# Side-chain preferences of a minibinder against a Cro regulator

The target is the DNA-binding transcriptional regulator Cro from Burkholderiales, or possibly one domain of it. The binding site combines its N-terminal residues, neighbouring helical surfaces and a loop later in the chain.

Target sequence: MTIRKTEAIEMLGGSTREVAAALGVSYQAVDKWPDVLSDKVADRVLAAWTRRNVEGLPPPFAKSASQPQSGQEAVHG

Starting binder sequence: SEEEDERAANILLALMRAHERVKRQIREAERAGAGSERLGELRARKRSIAQEHLERLRERDRVRREAAAA

Folding the sequences together gives this model.
Amino acid sequence: MTIRKTEAIEMLGGSTREVAAALGVSYQAVDKWPDVLSDKVADRVLAAWTRRNVEGLPPPFAKSASQPQSGQEAVHG
Amino acid sequence: SEEEDERAANILLALMRAHERVKRQIREAERAGAGSERLGELRARKRSIAQEHLERLRERDRVRREAAAA
Repeated sequence: MTIRKTEAIEMLGGSTREVAAALGVSYQAVDKWPDVLSDKVADRVLAAWTRRNVEGLPPPFAKSASQPQSGQEAVHG
Repeated sequence: SEEEDERAANILLALMRAHERVKRQIREAERAGAGSERLGELRARKRSIAQEHLERLRERDRVRREAAAA
């Protein structure tokens, strides 16, 4: 529950701009973060970190399988 | 419960920190010319931490979804 702003920045690329990109917010929003992050922000940081470091999915070119295939199951047809 | 969720969050943070430490150790070992056995041990440790982190993240997510739907 206690993650510092500086830790989050280091874990997500080392700059406020990289953190902002990873979370989909402006760098000014990241700049205004308190020294200790809220639970909601910490959850978002964990999710972004997981996507980059734990998930076996490819880099930013490929989206998660949130929208798998629109009618691509027609293999037998 | 709220207490269980806070504990789960703290464990996830600890695993994230441990994973980042092992990543640094791998980089240091590569720069030092460490052998494949040492690098293999470090990479296996990193993989194990990542697997546990993912399992715990999914479980916490499931519990929170159920609490929100109730």

The 70-residue binder meets this site with two helices. Helix 1 runs from target Met1 and Ile3 across Leu46 to Trp49, while helix 2 faces target Asp43, Trp49, Thr50 and Val54. All structures and binding outcomes here are computed, and none is measured experimentally. Each round edits the best design so far, called the reference, and is judged against it.

## Round 1: L13E

Binder Leu13, on helix 1, rests against target Met1 and Ile3. The L13E variant is predicted to bind far worse and is dropped. It has no reliable placement on the target, probably because a carboxylate is costly to bury between nonpolar side chains.

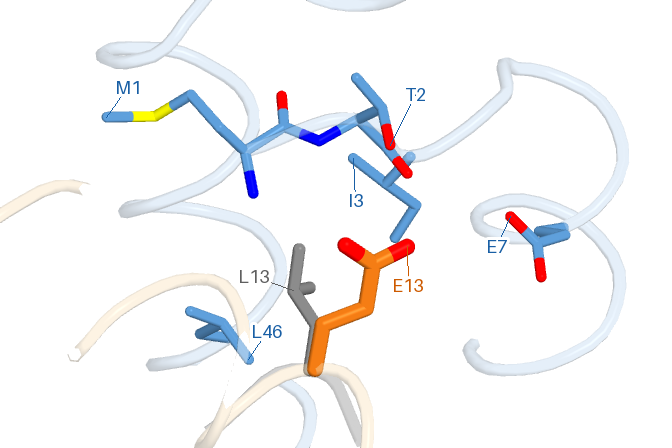
L13E overlaid on the reference pose, with the old side chain in gray, the new one in orange, and target residues including Met1 and Ile3 in blue. Here and below, any dashes link polar atoms that lie close in one sampled model; only those that persist from model to model count as bonds in the text.

## Round 2: K23Y and H53I

On helix 1, Lys23 hydrogen-bonds to target Asn53, and on helix 2, His53 lies against target Trp49 and Thr50. The binder receives K23Y and H53I, and the predicted outcome is a large decline in binding. No well-defined complex emerges. Lost polar interactions or poorly fitting replacements could be responsible, but the effects of the edits cannot be separated.

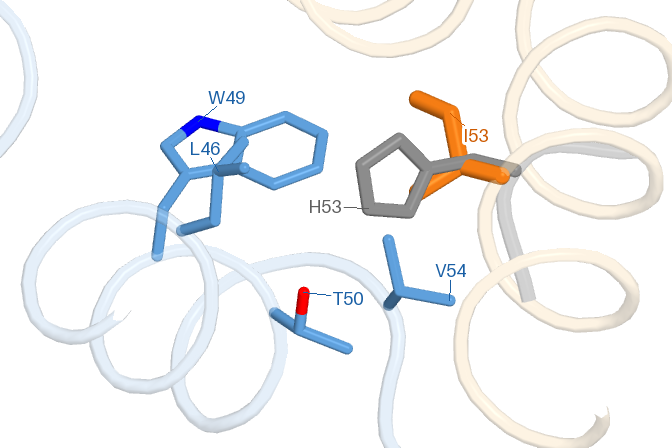
H53I overlaid on the reference pose, beside target Leu46, Trp49, Thr50 and Val54.

## Round 3: A9W and M16F

Along helix 1, Ala9 touches target Met1, and Met16 sits among target Met11, Leu46 and Trp49. Once A9W and M16F are in the sequence, affinity is expected to be much lower. The binder's position becomes uncertain. Both edits introduce rigid aromatic rings, and either may crowd the interface.

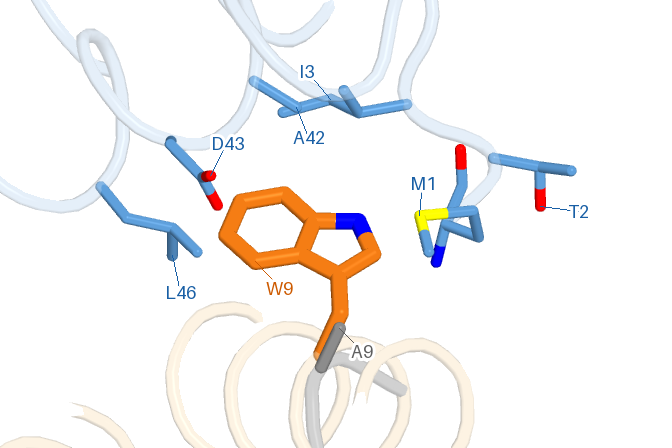
A9W overlaid on the reference pose, with target residues including Met1, Ile3 and Leu46.

## Round 4: H19N

His19 of helix 1 leans on target Trp49. After H19N, the computed affinity is about the same, and the starting design remains the reference. Asn19 still meets Trp49, although binder Asn10 loses its hydrogen bond to the backbone of target Met1. The histidine ring appears dispensable.

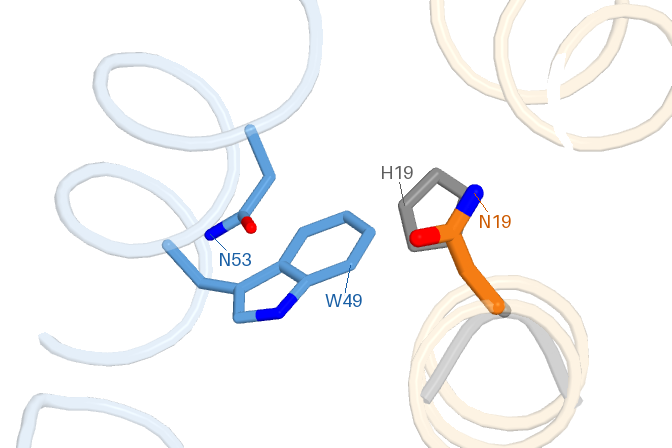
H19N beside target Trp49 and Asn53.

## Round 5: L13V

This edit shortens binder Leu13, which contacts target Met1 and Ile3. For L13V, predicted binding is higher, and the variant becomes the reference. Val13 keeps the same partners, and binder Met16 now also reaches target Ile3. A smaller nonpolar side chain may let helix 1 settle more snugly, outweighing valine's lower helix propensity.

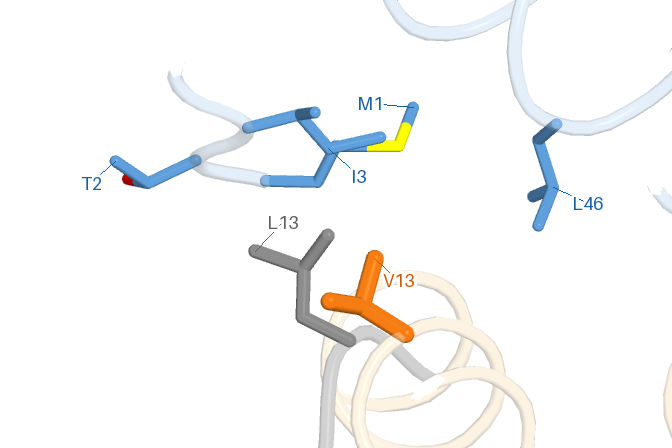
L13V with target Met1, Thr2, Ile3 and Leu46.

## Round 6: E20N

Glu20 of helix 1 lies against target Met11 and Trp49 and hydrogen-bonds to the latter. The E20N variant is modelled as binding worse and is set aside. Asn20 retains the hydrogen bond and the Met11 contact but no longer packs against Trp49. This suggests that glutamate's length or charge matters beyond the hydrogen bond itself.

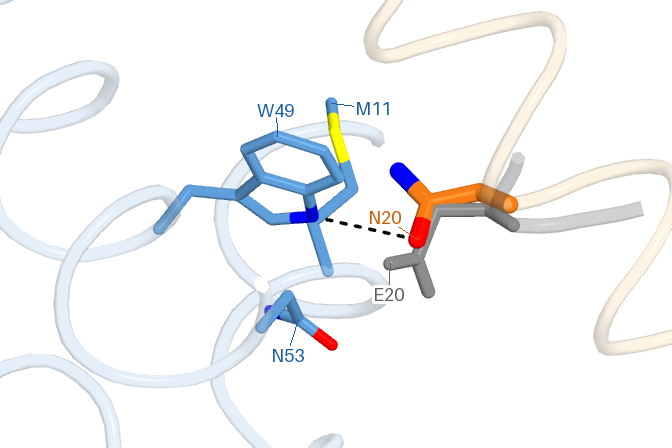
E20N with target Met11, Trp49 and Asn53.

## Round 7: E20D

E20D keeps the charge of binder Glu20 while shortening the chain that reaches target Met11 and Trp49. The predicted result is a steep decline in binding. Asp20 loses those contacts and sits near the like-charged target Glu10, and binder Lys23 loses its hydrogen bond to target Asn53. Reduced reach and charge repulsion probably both contribute.

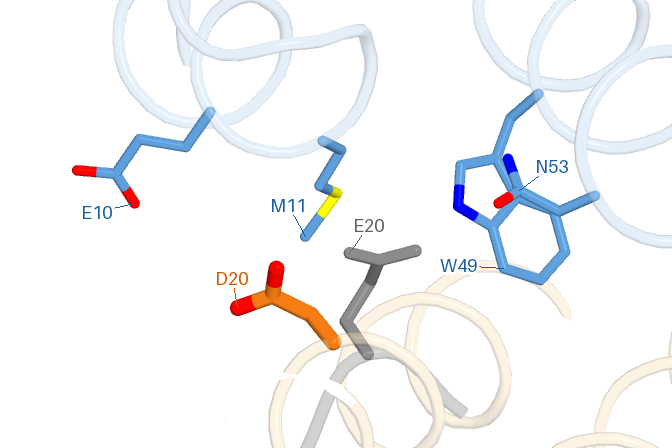
E20D with target Glu10, Met11, Trp49 and Asn53.

## Round 8: V13I

Binder Val13 nestles against target Met1 and Ile3. With V13I in place, affinity is expected to be lower, so valine stays. Ile13 touches the same residues, and the contacts alone do not explain the difference. Since valine also outranks leucine, the space may best suit a compact nonpolar group.

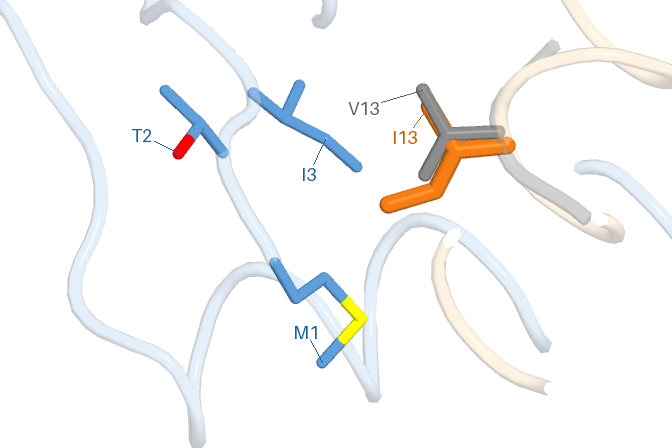
V13I with target Met1, Thr2 and Ile3.

## Round 9: N10S and M16I

In helix 1 of the reference, Asn10 only grazes target Met1 and Thr2, whereas Met16 fits among target Ile3, Met11, Leu46 and Trp49. After N10S and M16I, predicted affinity is far lower. The variant has no dependable binding pose. Branched isoleucine may fit poorly where flexible methionine lay, though an effect of N10S cannot be excluded.

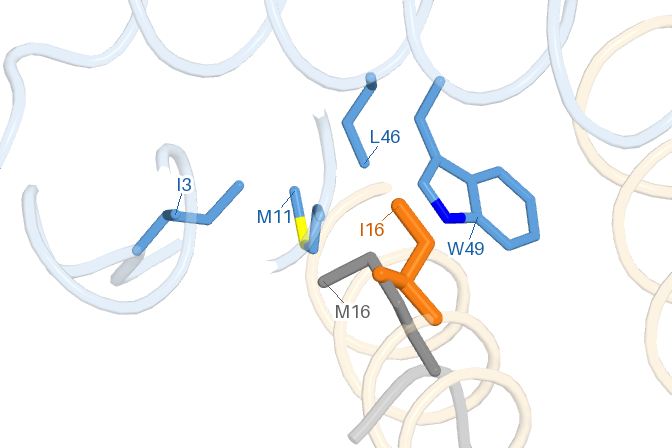
M16I overlaid on the reference pose, among target Ile3, Met11, Leu46 and Trp49.

## Round 10: R64Q

Arg64 of helix 2 forms a salt bridge with target Asp43. For R64Q, computed binding is much weaker. The binder adopts a different pose, in which Gln64 merely brushes target Trp49. Neutral glutamine cannot replace the ion pair, which plausibly helps to orient helix 2.

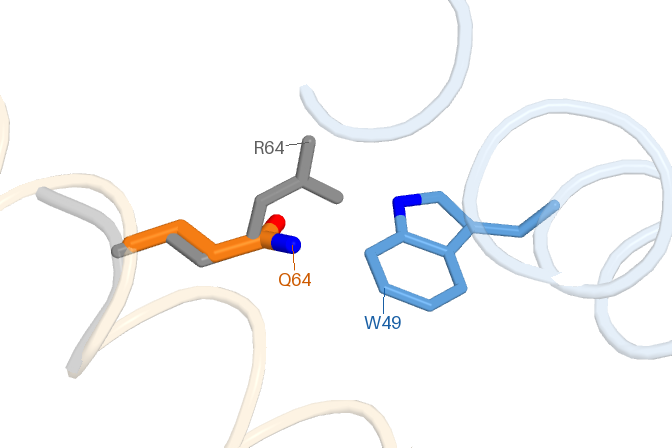
R64Q near target Trp49, with the reference binder overlaid on the variant's pose.

## Round 11: E6R and H19P

On helix 1, Glu6 hydrogen-bonds to the backbone of target Met1, and His19 contacts target Trp49 and Asn53. The variant carrying E6R and H19P is predicted to bind far worse and is discarded. Its placement is unresolved. Proline lacks a backbone amide hydrogen and may disrupt the helix, but the charge reversal at position 6 could also contribute.

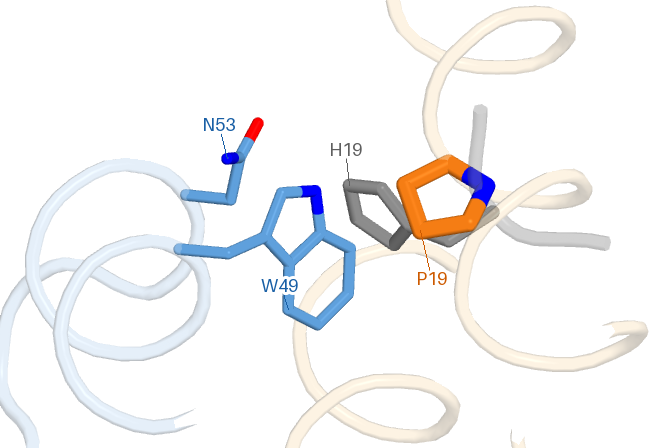
H19P beside target Trp49 and Asn53.

## Round 12: E20T

E20T puts a short, branched side chain in place of binder Glu20, which contacts target Met11 and hydrogen-bonds to target Trp49. The modelled outcome is a decline in binding. Thr20 scarcely reaches either residue and lacks the hydrogen bond, although binder Arg17 gains contact with target Met11. As with asparagine and aspartate, the side chain seems too short.

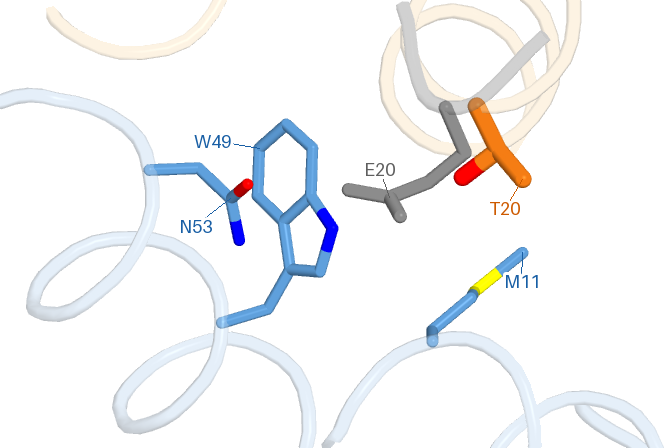
E20T with target Met11, Trp49 and Asn53.

## Round 13: R58M

Binder Arg58, on helix 2, has no persistent contact with the target. Once R58M is introduced, affinity is expected to be higher, and the edit joins L13V in the reference. Met58 lies against target Pro58 and Phe61. Binder Leu57 and Asp61 also gain contact with target Phe61, while binder Ala50 loses touch with target Val54. Methionine appears to extend the interface onto a nonpolar patch less suited to arginine.

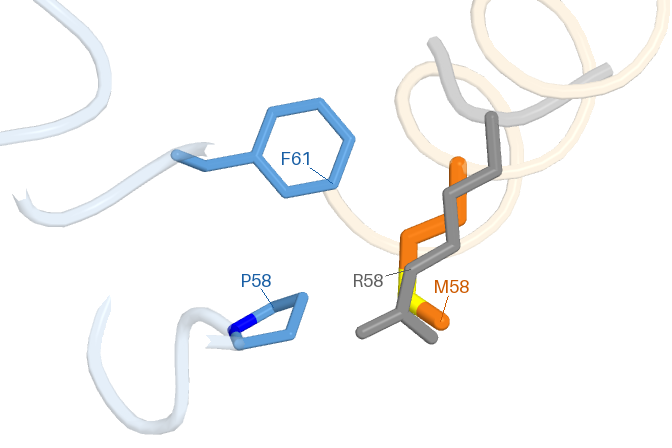
R58M with target Pro58 and Phe61.

## Round 14: A8I and A9S

In helix 1, Ala8 makes no lasting target contact, and Ala9 touches target Met1. After A8I and A9S, predicted affinity is higher, and both edits are carried forward. Ile8 likewise has no stable partner on the target, Ser9 still touches Met1, and binder Leu54 loses contact with target Val54. These contacts do not account for the gain, and neither edit can be credited alone.

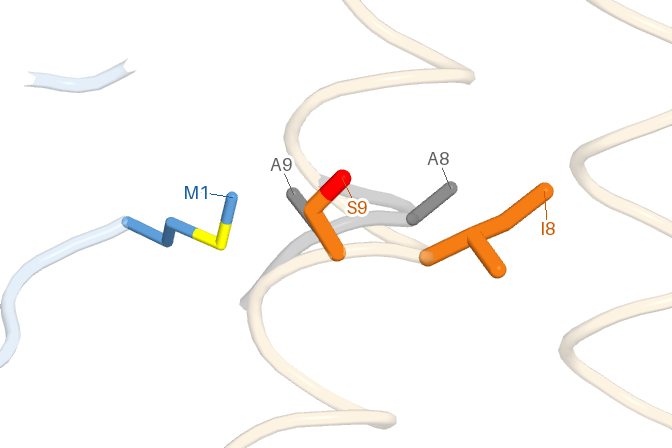
A8I and A9S shown with target Met1.

## Round 15: H19F

Binder His19 sits against target Trp49 and Asn53. For H19F, predicted binding holds roughly steady, and the reference keeps histidine. Phe19 has the same neighbours, while binder Met58 loses contact with target Pro58 and Phe61. Together with H19N, this suggests that position 19 accepts quite different side chains.

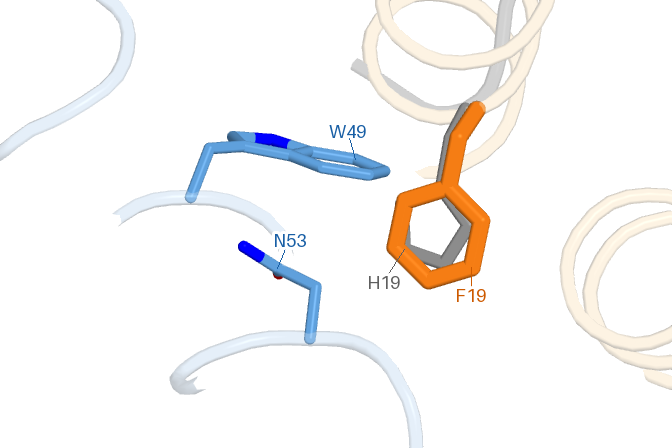
H19F beside target Trp49 and Asn53.

## Round 16: E20D and R64P

Binder Glu20 engages target Met11 and Trp49, and binder Arg64 pairs with target Asp43. The variant with E20D and R64P is computed to bind worse and is dropped. Asp20 retains only the Met11 contact, and Pro64 has no stable target partner. Binder His53 and Met58 lose target Val54 and Phe61, respectively, while binder Leu54 and Val63 pick them up.

The missing hydrogen bond and salt bridge are likely causes. The decline is milder than for E20D alone in round 7, but the references differ, so this does not show that proline helps.

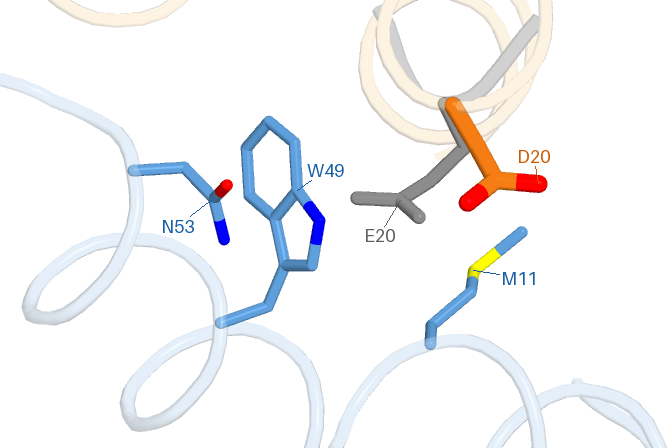
E20D with target Met11, Trp49 and Asn53.

## Round 17: R60L

Arg60 of helix 2 also forms a salt bridge with target Asp43. The binder receives R60L, and the predicted outcome is weaker binding. Leu60 makes no sustained target contact, although binder Asn10 gains packing against target Met1. Loss of the charge pair is the simplest explanation.

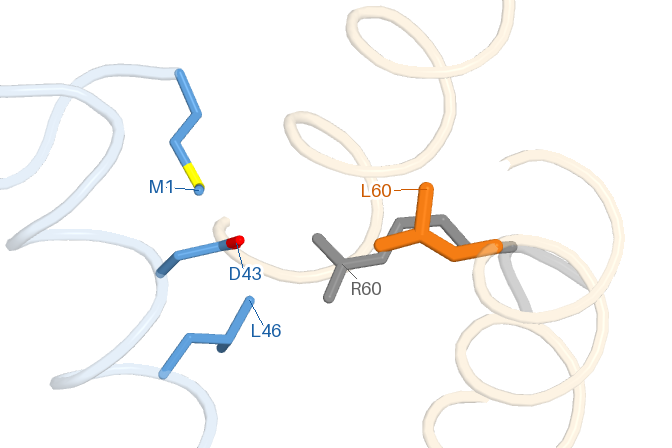
R60L with target Met1, Asp43 and Leu46.

## Round 18: D61E

Binder Asp61, on helix 2, rests on target Phe61. With D61E in the sequence, affinity is expected to be essentially unchanged, and the edit is not adopted. Glu61 keeps the same contact, so the extra methylene seems to add little.

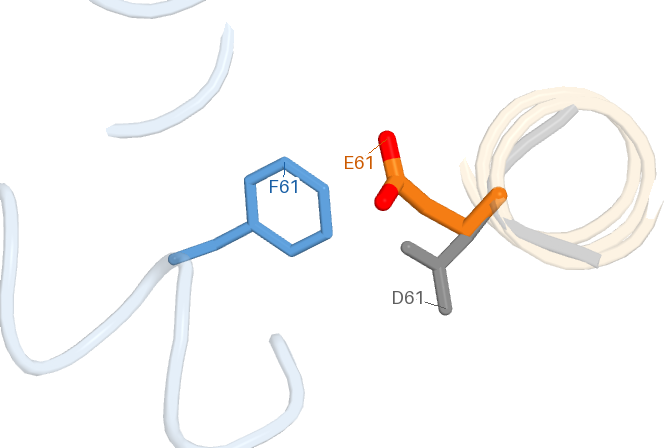
D61E beside target Phe61.

## Round 19: R60K

This edit preserves the positive charge through which binder Arg60 pairs with target Asp43. After R60K, modelled affinity is lower, and arginine is retained. Lys60 still forms the salt bridge, so the contacts offer no direct explanation. Arginine's broad guanidinium group may provide a hydrogen-bonding geometry that neither lysine nor leucine can match.

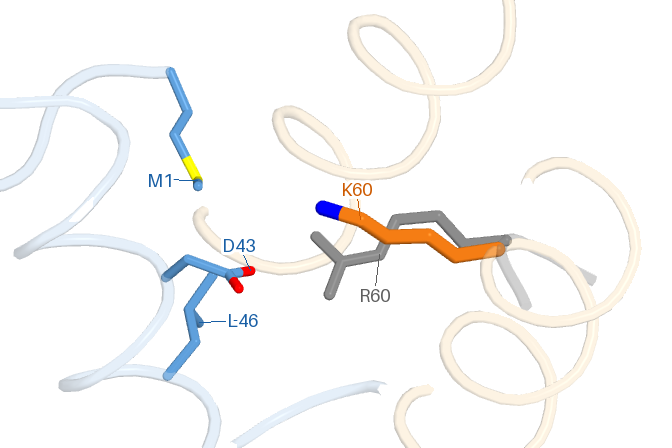
R60K with target Met1, Asp43 and Leu46.

## The best design

The best design carries A8I, A9S, L13V and R58M. It is predicted to bind far better than the starting design, and its interface is modelled with confidence.

Final binder sequence: SEEEDERISNILVALMRAHERVKRQIREAERAGAGSERLGELRARKRSIAQEHLERLMERDRVRREAAAA

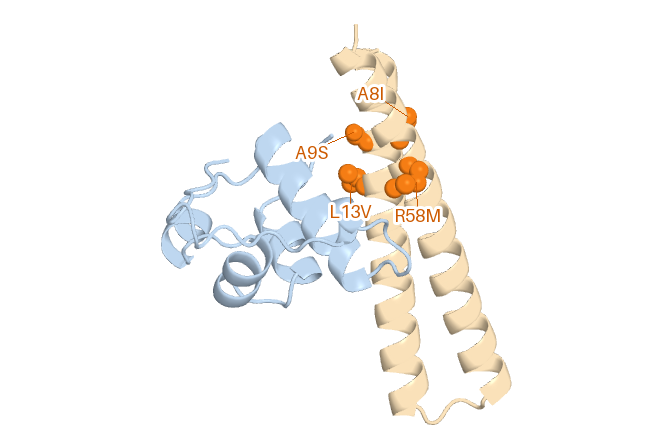
The final complex, with the target in pale blue, the binder in pale orange and the side chains that differ from the start as orange spheres.

## What the target wants from a binder

On helix 1, the predictions favor a closely fitted nonpolar centre: Leu12 against target Leu46, compact Val13 against target Met1 and Ile3, and flexible Met16 among target Ile3, Met11, Leu46 and Trp49. Beside it, binder Glu20 has the reach both to lie against target Trp49 and to hydrogen-bond to it. Binder Arg17 adds polar links to target Thr2 and Glu7, as binder Lys23 does to target Asn53. Ile8 and Ser9 are favored as a pair, for reasons that remain unclear.

On helix 2, they favor arginines at 60 and 64 facing target Asp43, and a nonpolar methionine at 58 against target Pro58 and Phe61. Binder His53 lies on target Trp49 and hydrogen-bonds to target Thr50. Binder positions 12, 16, 17, 23 and 53 are never varied alone, so their roles rest mainly on modelled contacts. Positions 19 and 61 tolerate the single edits tried.

The predictions argue against a negative charge or a residue larger than valine at 13, shorter side chains at 20, and replacing either arginine that faces target Asp43, even with lysine at 60. With less certainty, because the evidence comes from paired edits, they also discourage bulk at 9, aromatic or branched residues at 16, and proline within either helix.